Engineer: The target is a phage tail assembly protein from Gammaproteobacteria, possibly just one domain of it, and the binder is a nanobody.

Target sequence: MENPNSATITLNVPIKTSDKPIGSFTMRKPSAGELRGVKLFDMMQGDTAAYIEVLPRVTNPALTKGQAASLDLSDILQVMEKVGDWFAGKSESTPAA

Starting design: QVQLVESGGGSVQAGGSLRLSCVASGDTFSIAVLGWFRQAPGKEREGVAALFVRRGFSYYADSVKGRFTVSLDNAKNTVYLQMNSLKPEDTALYYCAALVAVETSSGGTKYEWYWGQGTQVTVSA

In silico complex, binder last:
Amino acid sequence: MENPNSATITLNVPIKTSDKPIGSFTMRKPSAGELRGVKLFDMMQGDTAAYIEVLPRVTNPALTKGQAASLDLSDILQVMEKVGDWFAGKSESTPAA
Amino acid sequence: QVQLVESGGGSVQAGGSLRLSCVASGDTFSIAVLGWFRQAPGKEREGVAALFVRRGFSYYADSVKGRFTVSLDNAKNTVYLQMNSLKPEDTALYYCAALVAVETSSGGTKYEWYWGQGTQVTVSA
Repeated sequence: MENPNSATITLNVPIKTSDKPIGSFTMRKPSAGELRGVKLFDMMQGDTAAYIEVLPRVTNPALTKGQAASLDLSDILQVMEKVGDWFAGKSESTPAA
Repeated sequence: QVQLVESGGGSVQAGGSLRLSCVASGDTFSIAVLGWFRQAPGKEREGVAALFVRRGFSYYADSVKGRFTVSLDNAKNTVYLQMNSLKPEDTALYYCAALVAVETSSGGTKYEWYWGQGTQVTVSA
């Protein structure tokens, strides 16, 4: 189920596993606890190390750190864009009537 | 639908410079990221640079940091890649790409990449 605190990431380059490749995952907006040990500022500036630490905490299926580290740049860019959208601002339109 | 057309590729000797251009058309309002990717013969496509349109933040692969600069001319819907200090290893087919973000009816986000056809860059020793 999609909502403003969740995103579905369809991967350009599936993550290899010992079984079936992961072709997509859902990601939720991190809570304060899920940011433990990670500076939000580093994530907002594109620090991939920050994402490798956080993605295992907020993805379904839950990615390992190794899997997060293996993301293709086109796929990590999708993740970075959504995180930026969640924390840098909001896109809210006022509905008519 | 977004369409992307690259230009500016060519041949240059090592140490030279080129500027690639990519004109975006169609539903350009929904573009969240404009990026440059490249693929050398026998290698997988790799990311080179990206511009996050709303934030103005730019991301660069380590192999091109300090040599390449991505920029956007919003009035022309054109993204540029300025490539300086070119090396033979930069030889590749360069693609412009756009990440389009569409909000769903339930407030989530759906992402889709659109790709150009590519422009060849050849750097001779």

Where is the site?

Analyst: It spans the target's helical surface from L73 to D85, a patch around M44, and the N-terminal stretch through N12. Numbering is sequential along each chain, without an antibody scheme. All structures and binding effects here are computed estimates that experiments would have to confirm.

Engineer: Taking the starting nanobody as our working design, is binding lost with F52N, S106F, T109N and Y111S?

Analyst: Yes, predicted binding declines, and the mutant has no reliable pose. Binder F52 in CDR2 normally rests on target L77, M80 and E81. In CDR3, S106 hydrogen-bonds to target E2's backbone, T109 to K82, and Y111 lies against I9, E81 and K82. Removing aromatic rings plausibly costs buried surface, but no mutation is isolated.

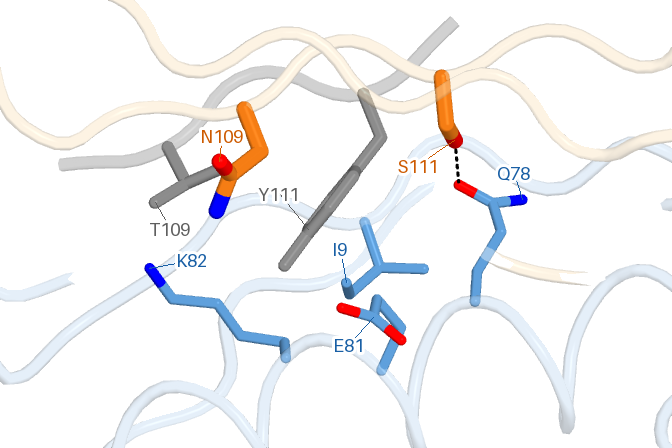
Binder Y111S and T109N near target I9, Q78, E81 and K82, with old side chains gray, new ones orange and target residues blue. These views use one predicted model apiece and draw its polar contacts as dashes; the text follows the consensus of the predictions, so the two can differ.

Engineer: Tell me whether Y59H leaves binding better or worse than the working design.

Analyst: Worse, by prediction. The CDR2 tyrosine covers target T48, L73 and M80, whereas histidine keeps only L73. Binder W113 also loses its hydrogen bond to target S74 and its contact with Q78. A smaller, more polar ring probably suits this largely hydrophobic patch less well.

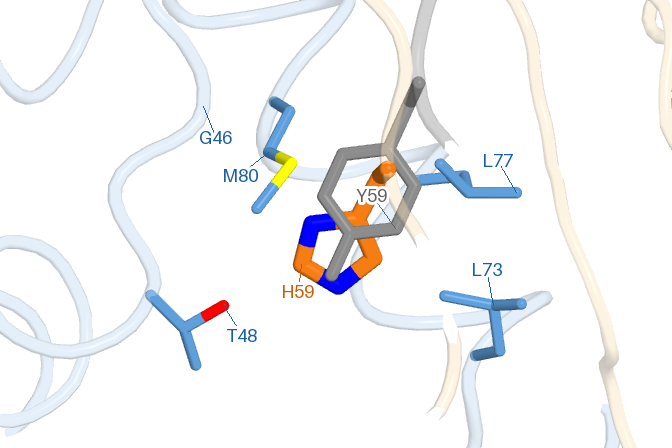
Y59H beside target T48, L73, L77 and M80.

Engineer: What verdict would you give L99F with K110T?

Analyst: Very unfavourable; computed binding drops sharply, with no dependable pose. Both sit in CDR3, where L99 leans on target Q78 and E81 and K110 has no lasting target contact. Those contacts don't reveal which mutation is responsible.

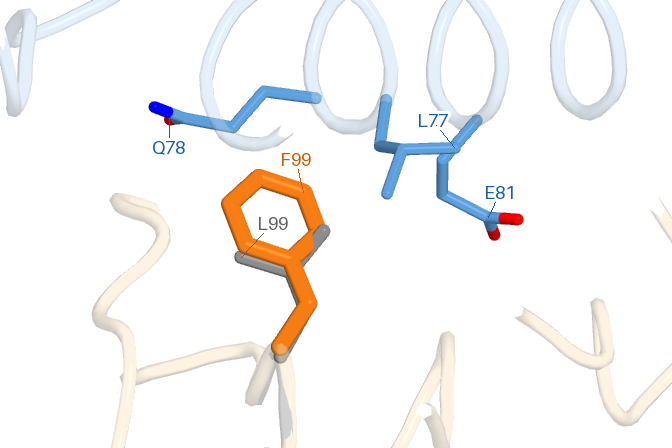
L99F overlaid on the earlier design's pose, near target L77, Q78 and E81.

Engineer: Is binding enhanced by R55K, Y59S, G107A and T109I?

Analyst: No, it's predicted to be greatly diminished, and the pose is uncertain. Binder R55 in CDR2 ordinarily hydrogen-bonds to target M44's backbone and touches G84, while G107 grazes N3 and P4. Serine lacks Y59's ring, and isoleucine lacks T109's hydroxyl for bonding to target K82. Either could matter.

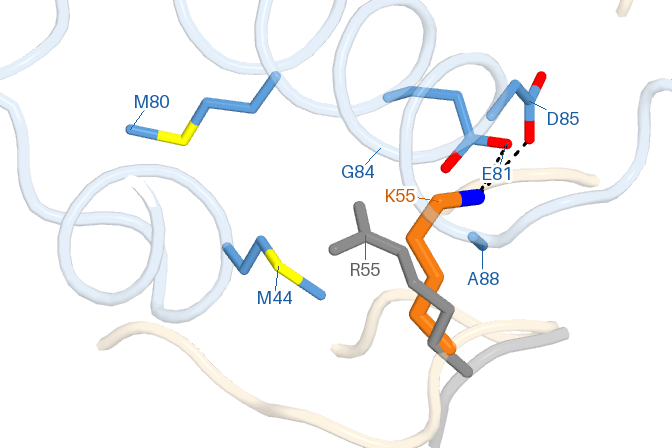
R55K near target M44, G84 and D85.

Engineer: If we swap in F57I and E103V, does the binder hold on any differently?

Analyst: Yes, it's expected to lose much of its hold, and no convincing pose emerges. Binder F57 in CDR2 lies against target Q45 and G46, while E103 in CDR3 makes no sustained contact. A flat ring may fit there better than branched isoleucine, though the mutations aren't separated.

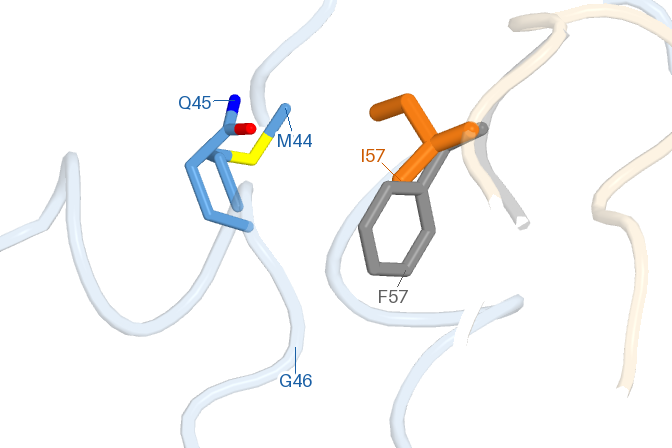
F57I beside target M44, Q45 and G46.

Engineer: Is binding lost with G107Y?

Analyst: Yes, modelled binding declines. Glycine only brushes target N3 and P4, whereas tyrosine presses against E2, N3 and P4. Other contacts appear too, though binder W113 leaves target Q78. Extra contact doesn't ensure improvement; the bulky ring perhaps disturbs how CDR3 sits.

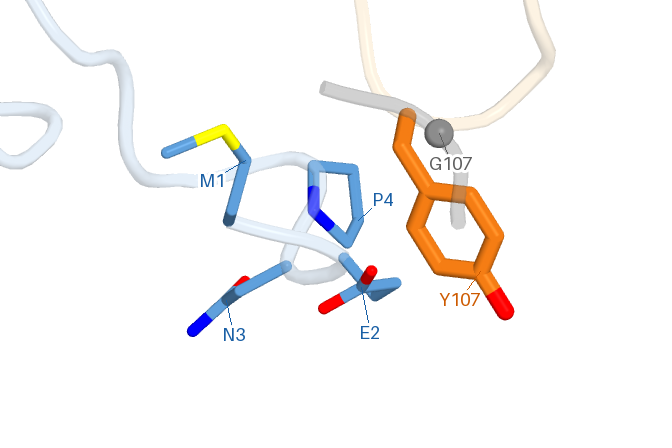
G107Y beside target M1, E2, N3 and P4.

Engineer: Do R55L, A101S, T104D and T109S leave binding better or worse?

Analyst: Worse, the predictions say. Binder L55 still touches target G84 but cannot hydrogen-bond to M44, which binder F57 now contacts. In CDR3, S109 gives up threonine's hydrogen bond and snug fit with target K82, D104 loses a faint contact with E2, and position 101 stays unengaged. The looser fit at K82 is one possible cause.

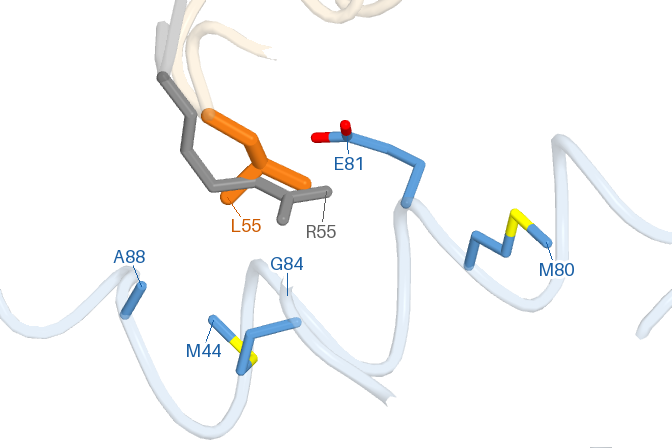
R55L near target M44, E81 and G84.

Engineer: What's your verdict on V33T?

Analyst: Unfavourable; predicted binding goes down, and the pose becomes unreliable. This CDR1 valine nestles against target E81. Threonine is similar in shape but trades a methyl for a hydroxyl, so the position seems to prefer a nonpolar group, even beside a charged residue.

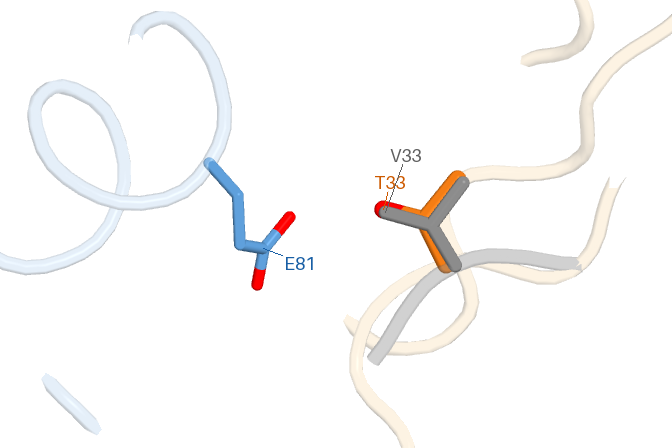
V33T next to target E81.

Engineer: Is binding enhanced by F52W, R55K, T104S and W113Y?

Analyst: No, it's heavily diminished in the prediction, with no trustworthy pose. Binder W113 in CDR3 normally covers target S74, L77 and Q78, R55 reaches M44, and T104 skims E2. Tryptophan at 52 may crowd target L77, M80 and E81, but these conservative-looking mutations can only be judged together.

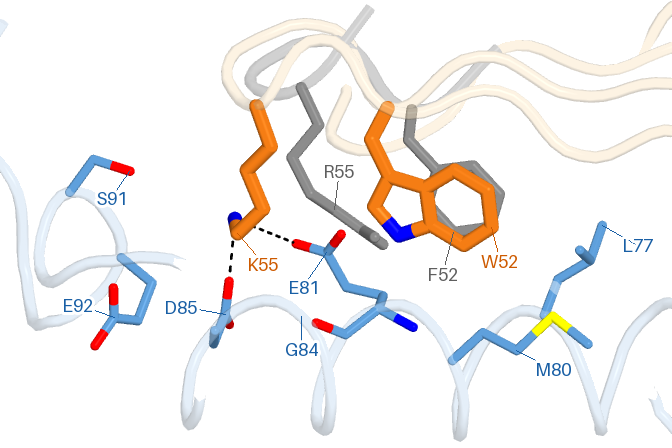
R55K and F52W near target L77, M80, E81, G84 and D85.

Engineer: With R54S and G108D swapped in, does the hold change?

Analyst: Yes, the modelled hold weakens. Binder R54 in CDR2 forms salt bridges with target E81 and D85, while serine merely grazes K90. In CDR3, D108 replaces a glycine that brushes target N3, P4 and S6, and puts negative charge near E2. Lost attraction and added repulsion could both contribute.

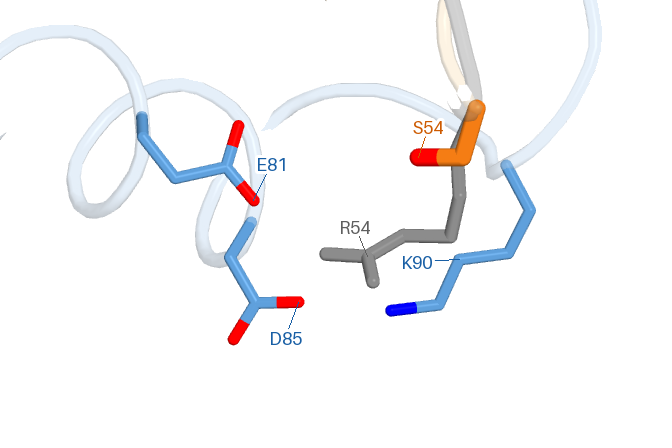
R54S near target E81, D85 and K90.

Engineer: Is binding lost with A32R, L99F, S105M and W113N?

Analyst: No, it's predicted to gain, and this mutant becomes the working design. In CDR1, R32 keeps alanine's contact with target E81 and adds a salt bridge. Binder F99 moves off E81 to cover target S74, L77 and Q78, the surface W113 vacates. Binder N113 hydrogen-bonds to target Q78 and touches N12, while M105 makes no stable contact. Binder T109 also pairs backbones with target S6.

L99F fared badly alongside K110T, so shrinking residue 113 may be what makes room for the ring, though that remains an inference.

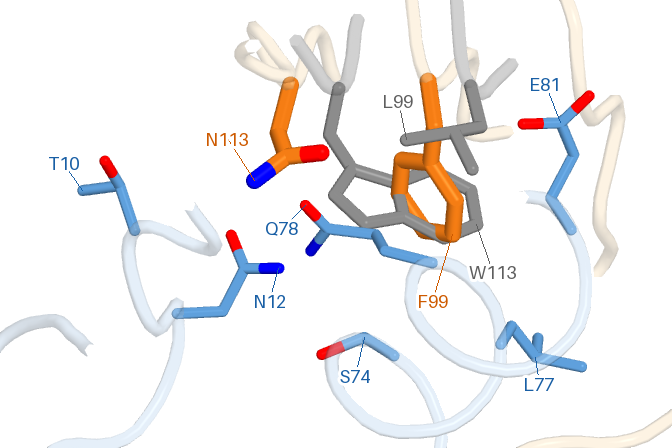
W113N and L99F near target N12, S74, L77, Q78 and E81.

Engineer: Tell me whether R55Y with N113A binds better or worse than that working design.

Analyst: Much worse, as computed. Binder Y55 leaves target M44 and hydrogen-bonds to E81's backbone and to D85, while alanine loses asparagine's hold on N12 and Q78. The pose shifts: new polar contacts form, but binder V33, F37 and F99 lose target E81, S74 and Q78 respectively. The new bonds apparently don't repay the disrupted packing.

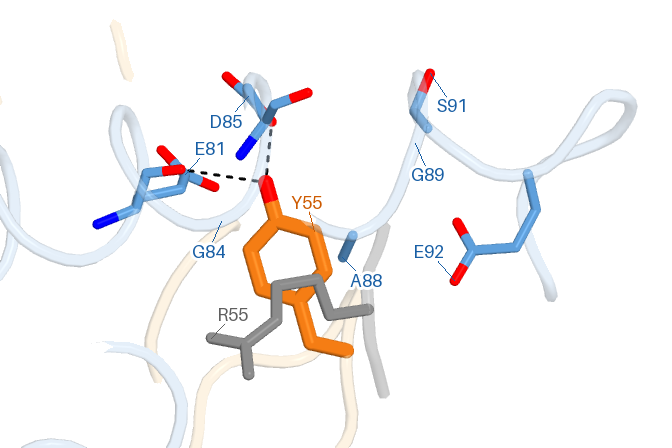
R55Y near target E81, G84 and D85.

Engineer: What verdict would you give R55K alone?

Analyst: Neutral; predicted binding is flat, so we keep arginine. Lysine retains the positive charge and the contact with target G84 but lets go of M44. That suggests the M44 hydrogen bond is dispensable here, and that the earlier R55K mutants may have suffered from their other mutations.

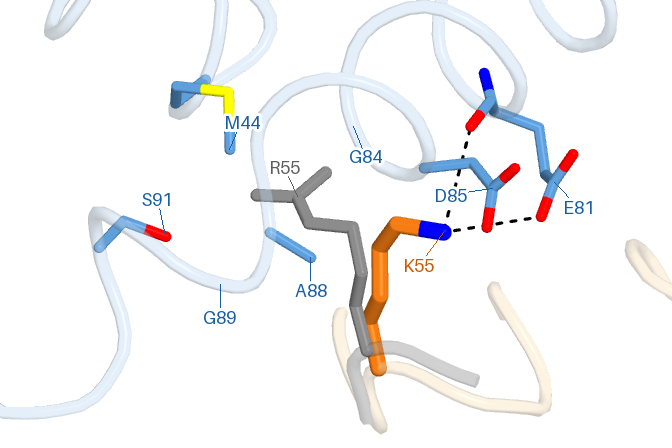
R55K near target M44, G84 and D85.

Engineer: Is binding enhanced by R55Y with F99L?

Analyst: No, it's expected to diminish. Binder Y55 exchanges target M44 for a hydrogen bond to D85's backbone. Leucine at 99 returns to target Q78 and E81, leaving S74 and L77, and binder N113 and W115 lose hydrogen bonds to Q78 and N12. Reduced helix coverage or the missing positive charge might explain it.

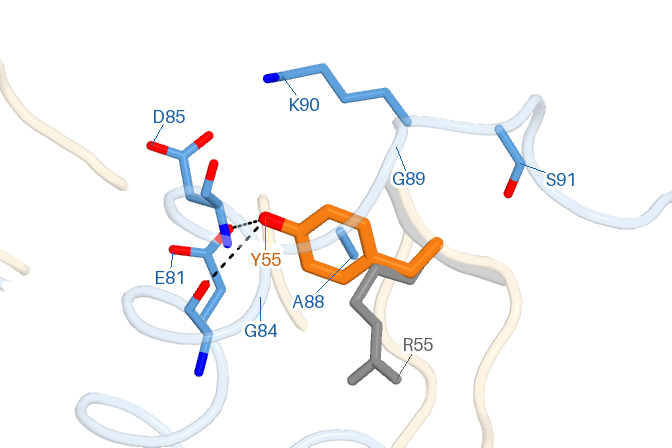
R55Y beside target E81, G84, D85 and A88.

Engineer: If we swap in E103D and K110T, does the binder hold on differently?

Analyst: Yes, it's predicted to hold on better, and both mutations join the working design. Binder K110 now rests against target T8, and threonine replaces that contact with a hydrogen bond to T8's backbone. A short hydroxyl side chain plausibly suits this strand edge. However, binder G108 and W115 lose bonds to target N3 and N12, and position 103 has no regular contact either way, so the contacts only partly explain the gain. K110T's earlier poor showing came in a different background.

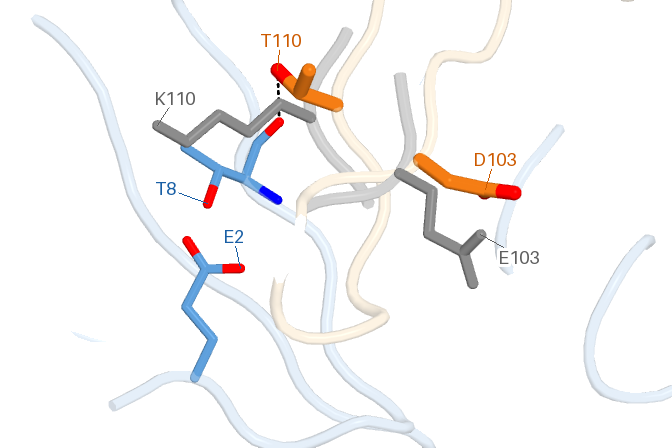
K110T and E103D with target E2 and T8.

Engineer: Is binding lost with F29D?

Analyst: No, it's preserved in the prediction. Neither side chain at this CDR1 position consistently meets the target, which probably explains the tolerance. The working design keeps phenylalanine.

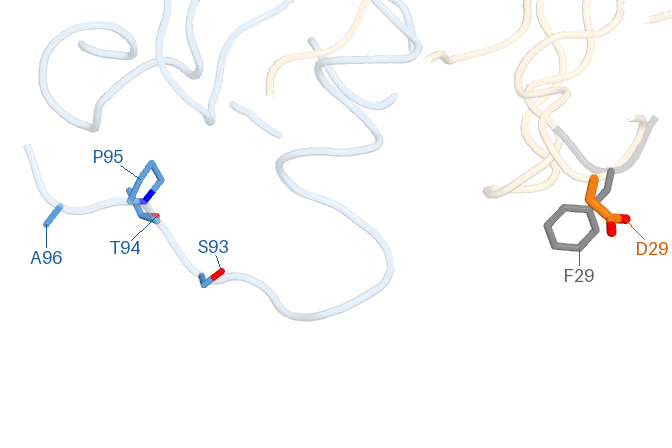
F29D with target S93, T94, P95 and A96.

Engineer: Does G107S leave binding better or worse?

Analyst: Better, by prediction, so it enters the working design. Glycine only skims target P4, whereas S107 hydrogen-bonds through its backbone to target T8, including a backbone-to-backbone link. Binder T110 gives up its bond to T8, M105 reaches target M1, and D103 approaches the like-charged E2. Serine may favour a loop shape that pairs with the strand, which bulky tyrosine didn't achieve in the earlier background.

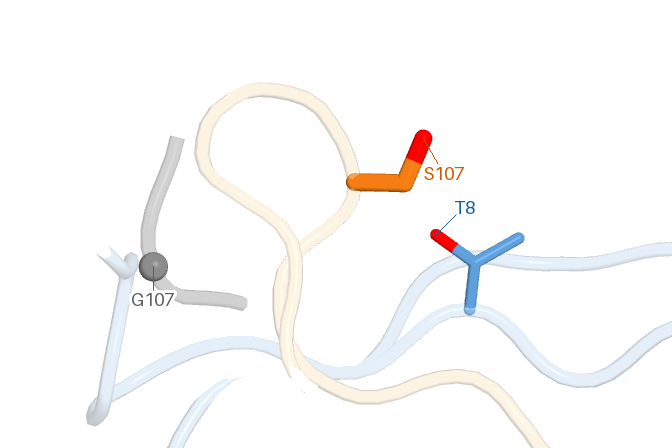
G107S beside target T8, with the old binder overlaid on the new pose.

Engineer: What's your verdict on F52W with F99W?

Analyst: Strongly unfavourable; computed binding falls steeply and no credible pose remains, so neither is kept. The binder's phenylalanines meet at target L77, with F52 extending to M80 and E81, and F99 to S74 and Q78. Larger rings may overfill that space, though neither mutation is isolated.

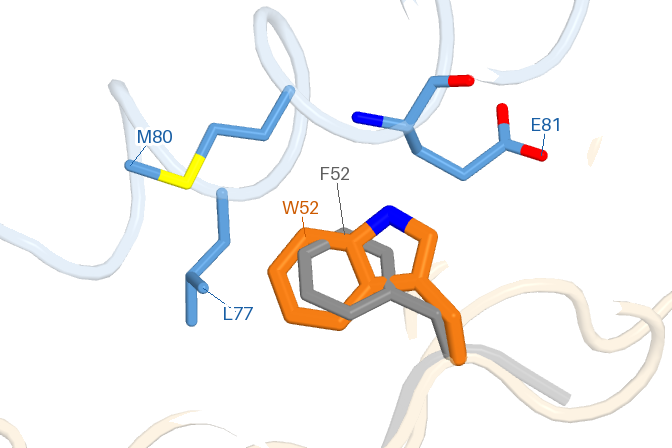
F52W overlaid on the earlier design's pose, near target L77, M80 and E81.

Engineer: Which design comes out best?

Analyst: The one carrying A32R, L99F, E103D, S105M, G107S, K110T and W113N. It's predicted to bind far better than the start, with a confidently modelled interface.

Final design: QVQLVESGGGSVQAGGSLRLSCVASGDTFSIRVLGWFRQAPGKEREGVAALFVRRGFSYYADSVKGRFTVSLDNAKNTVYLQMNSLKPEDTALYYCAAFVAVDTMSSGTTYENYWGQGTQVTVSA

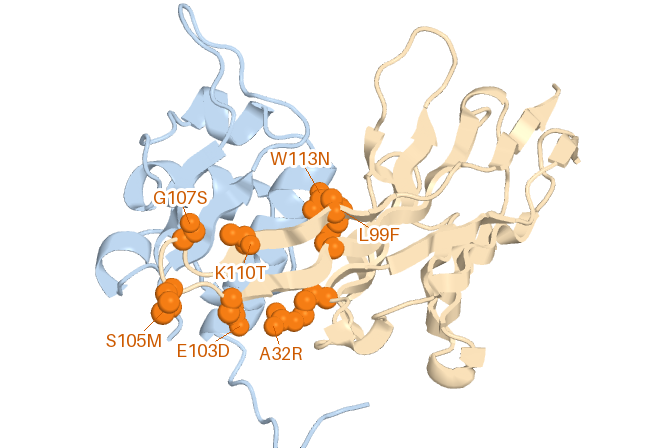
The whole final complex, with the target pale blue, the binder pale orange and side chains that differ from the start as orange spheres.

Engineer: So what does this target want from a binder?

Analyst: The predictions favour aromatic coverage of the target's helix, with binder F52, Y59 and F99 around L77, and Y111 against I9, E81 and K82. Beside the acidic residues they favour positive charge, binder R32 for target E81 and R54 for D85, along with nonpolar V33. Binder position 55 accepts arginine or lysine, and F57 covers target Q45. In CDR3 they favour small polar residues: S107 and T109 pair with the target's strand at S6 and T8, and N113 bonds to N12 and Q78.

They argue against histidine at binder position 59, threonine at 33 and tyrosine at 107. Less certainly, since these came in combinations, they disfavour tryptophan at 52 or 99, tyrosine at 55, and removing R54, F57 or T109.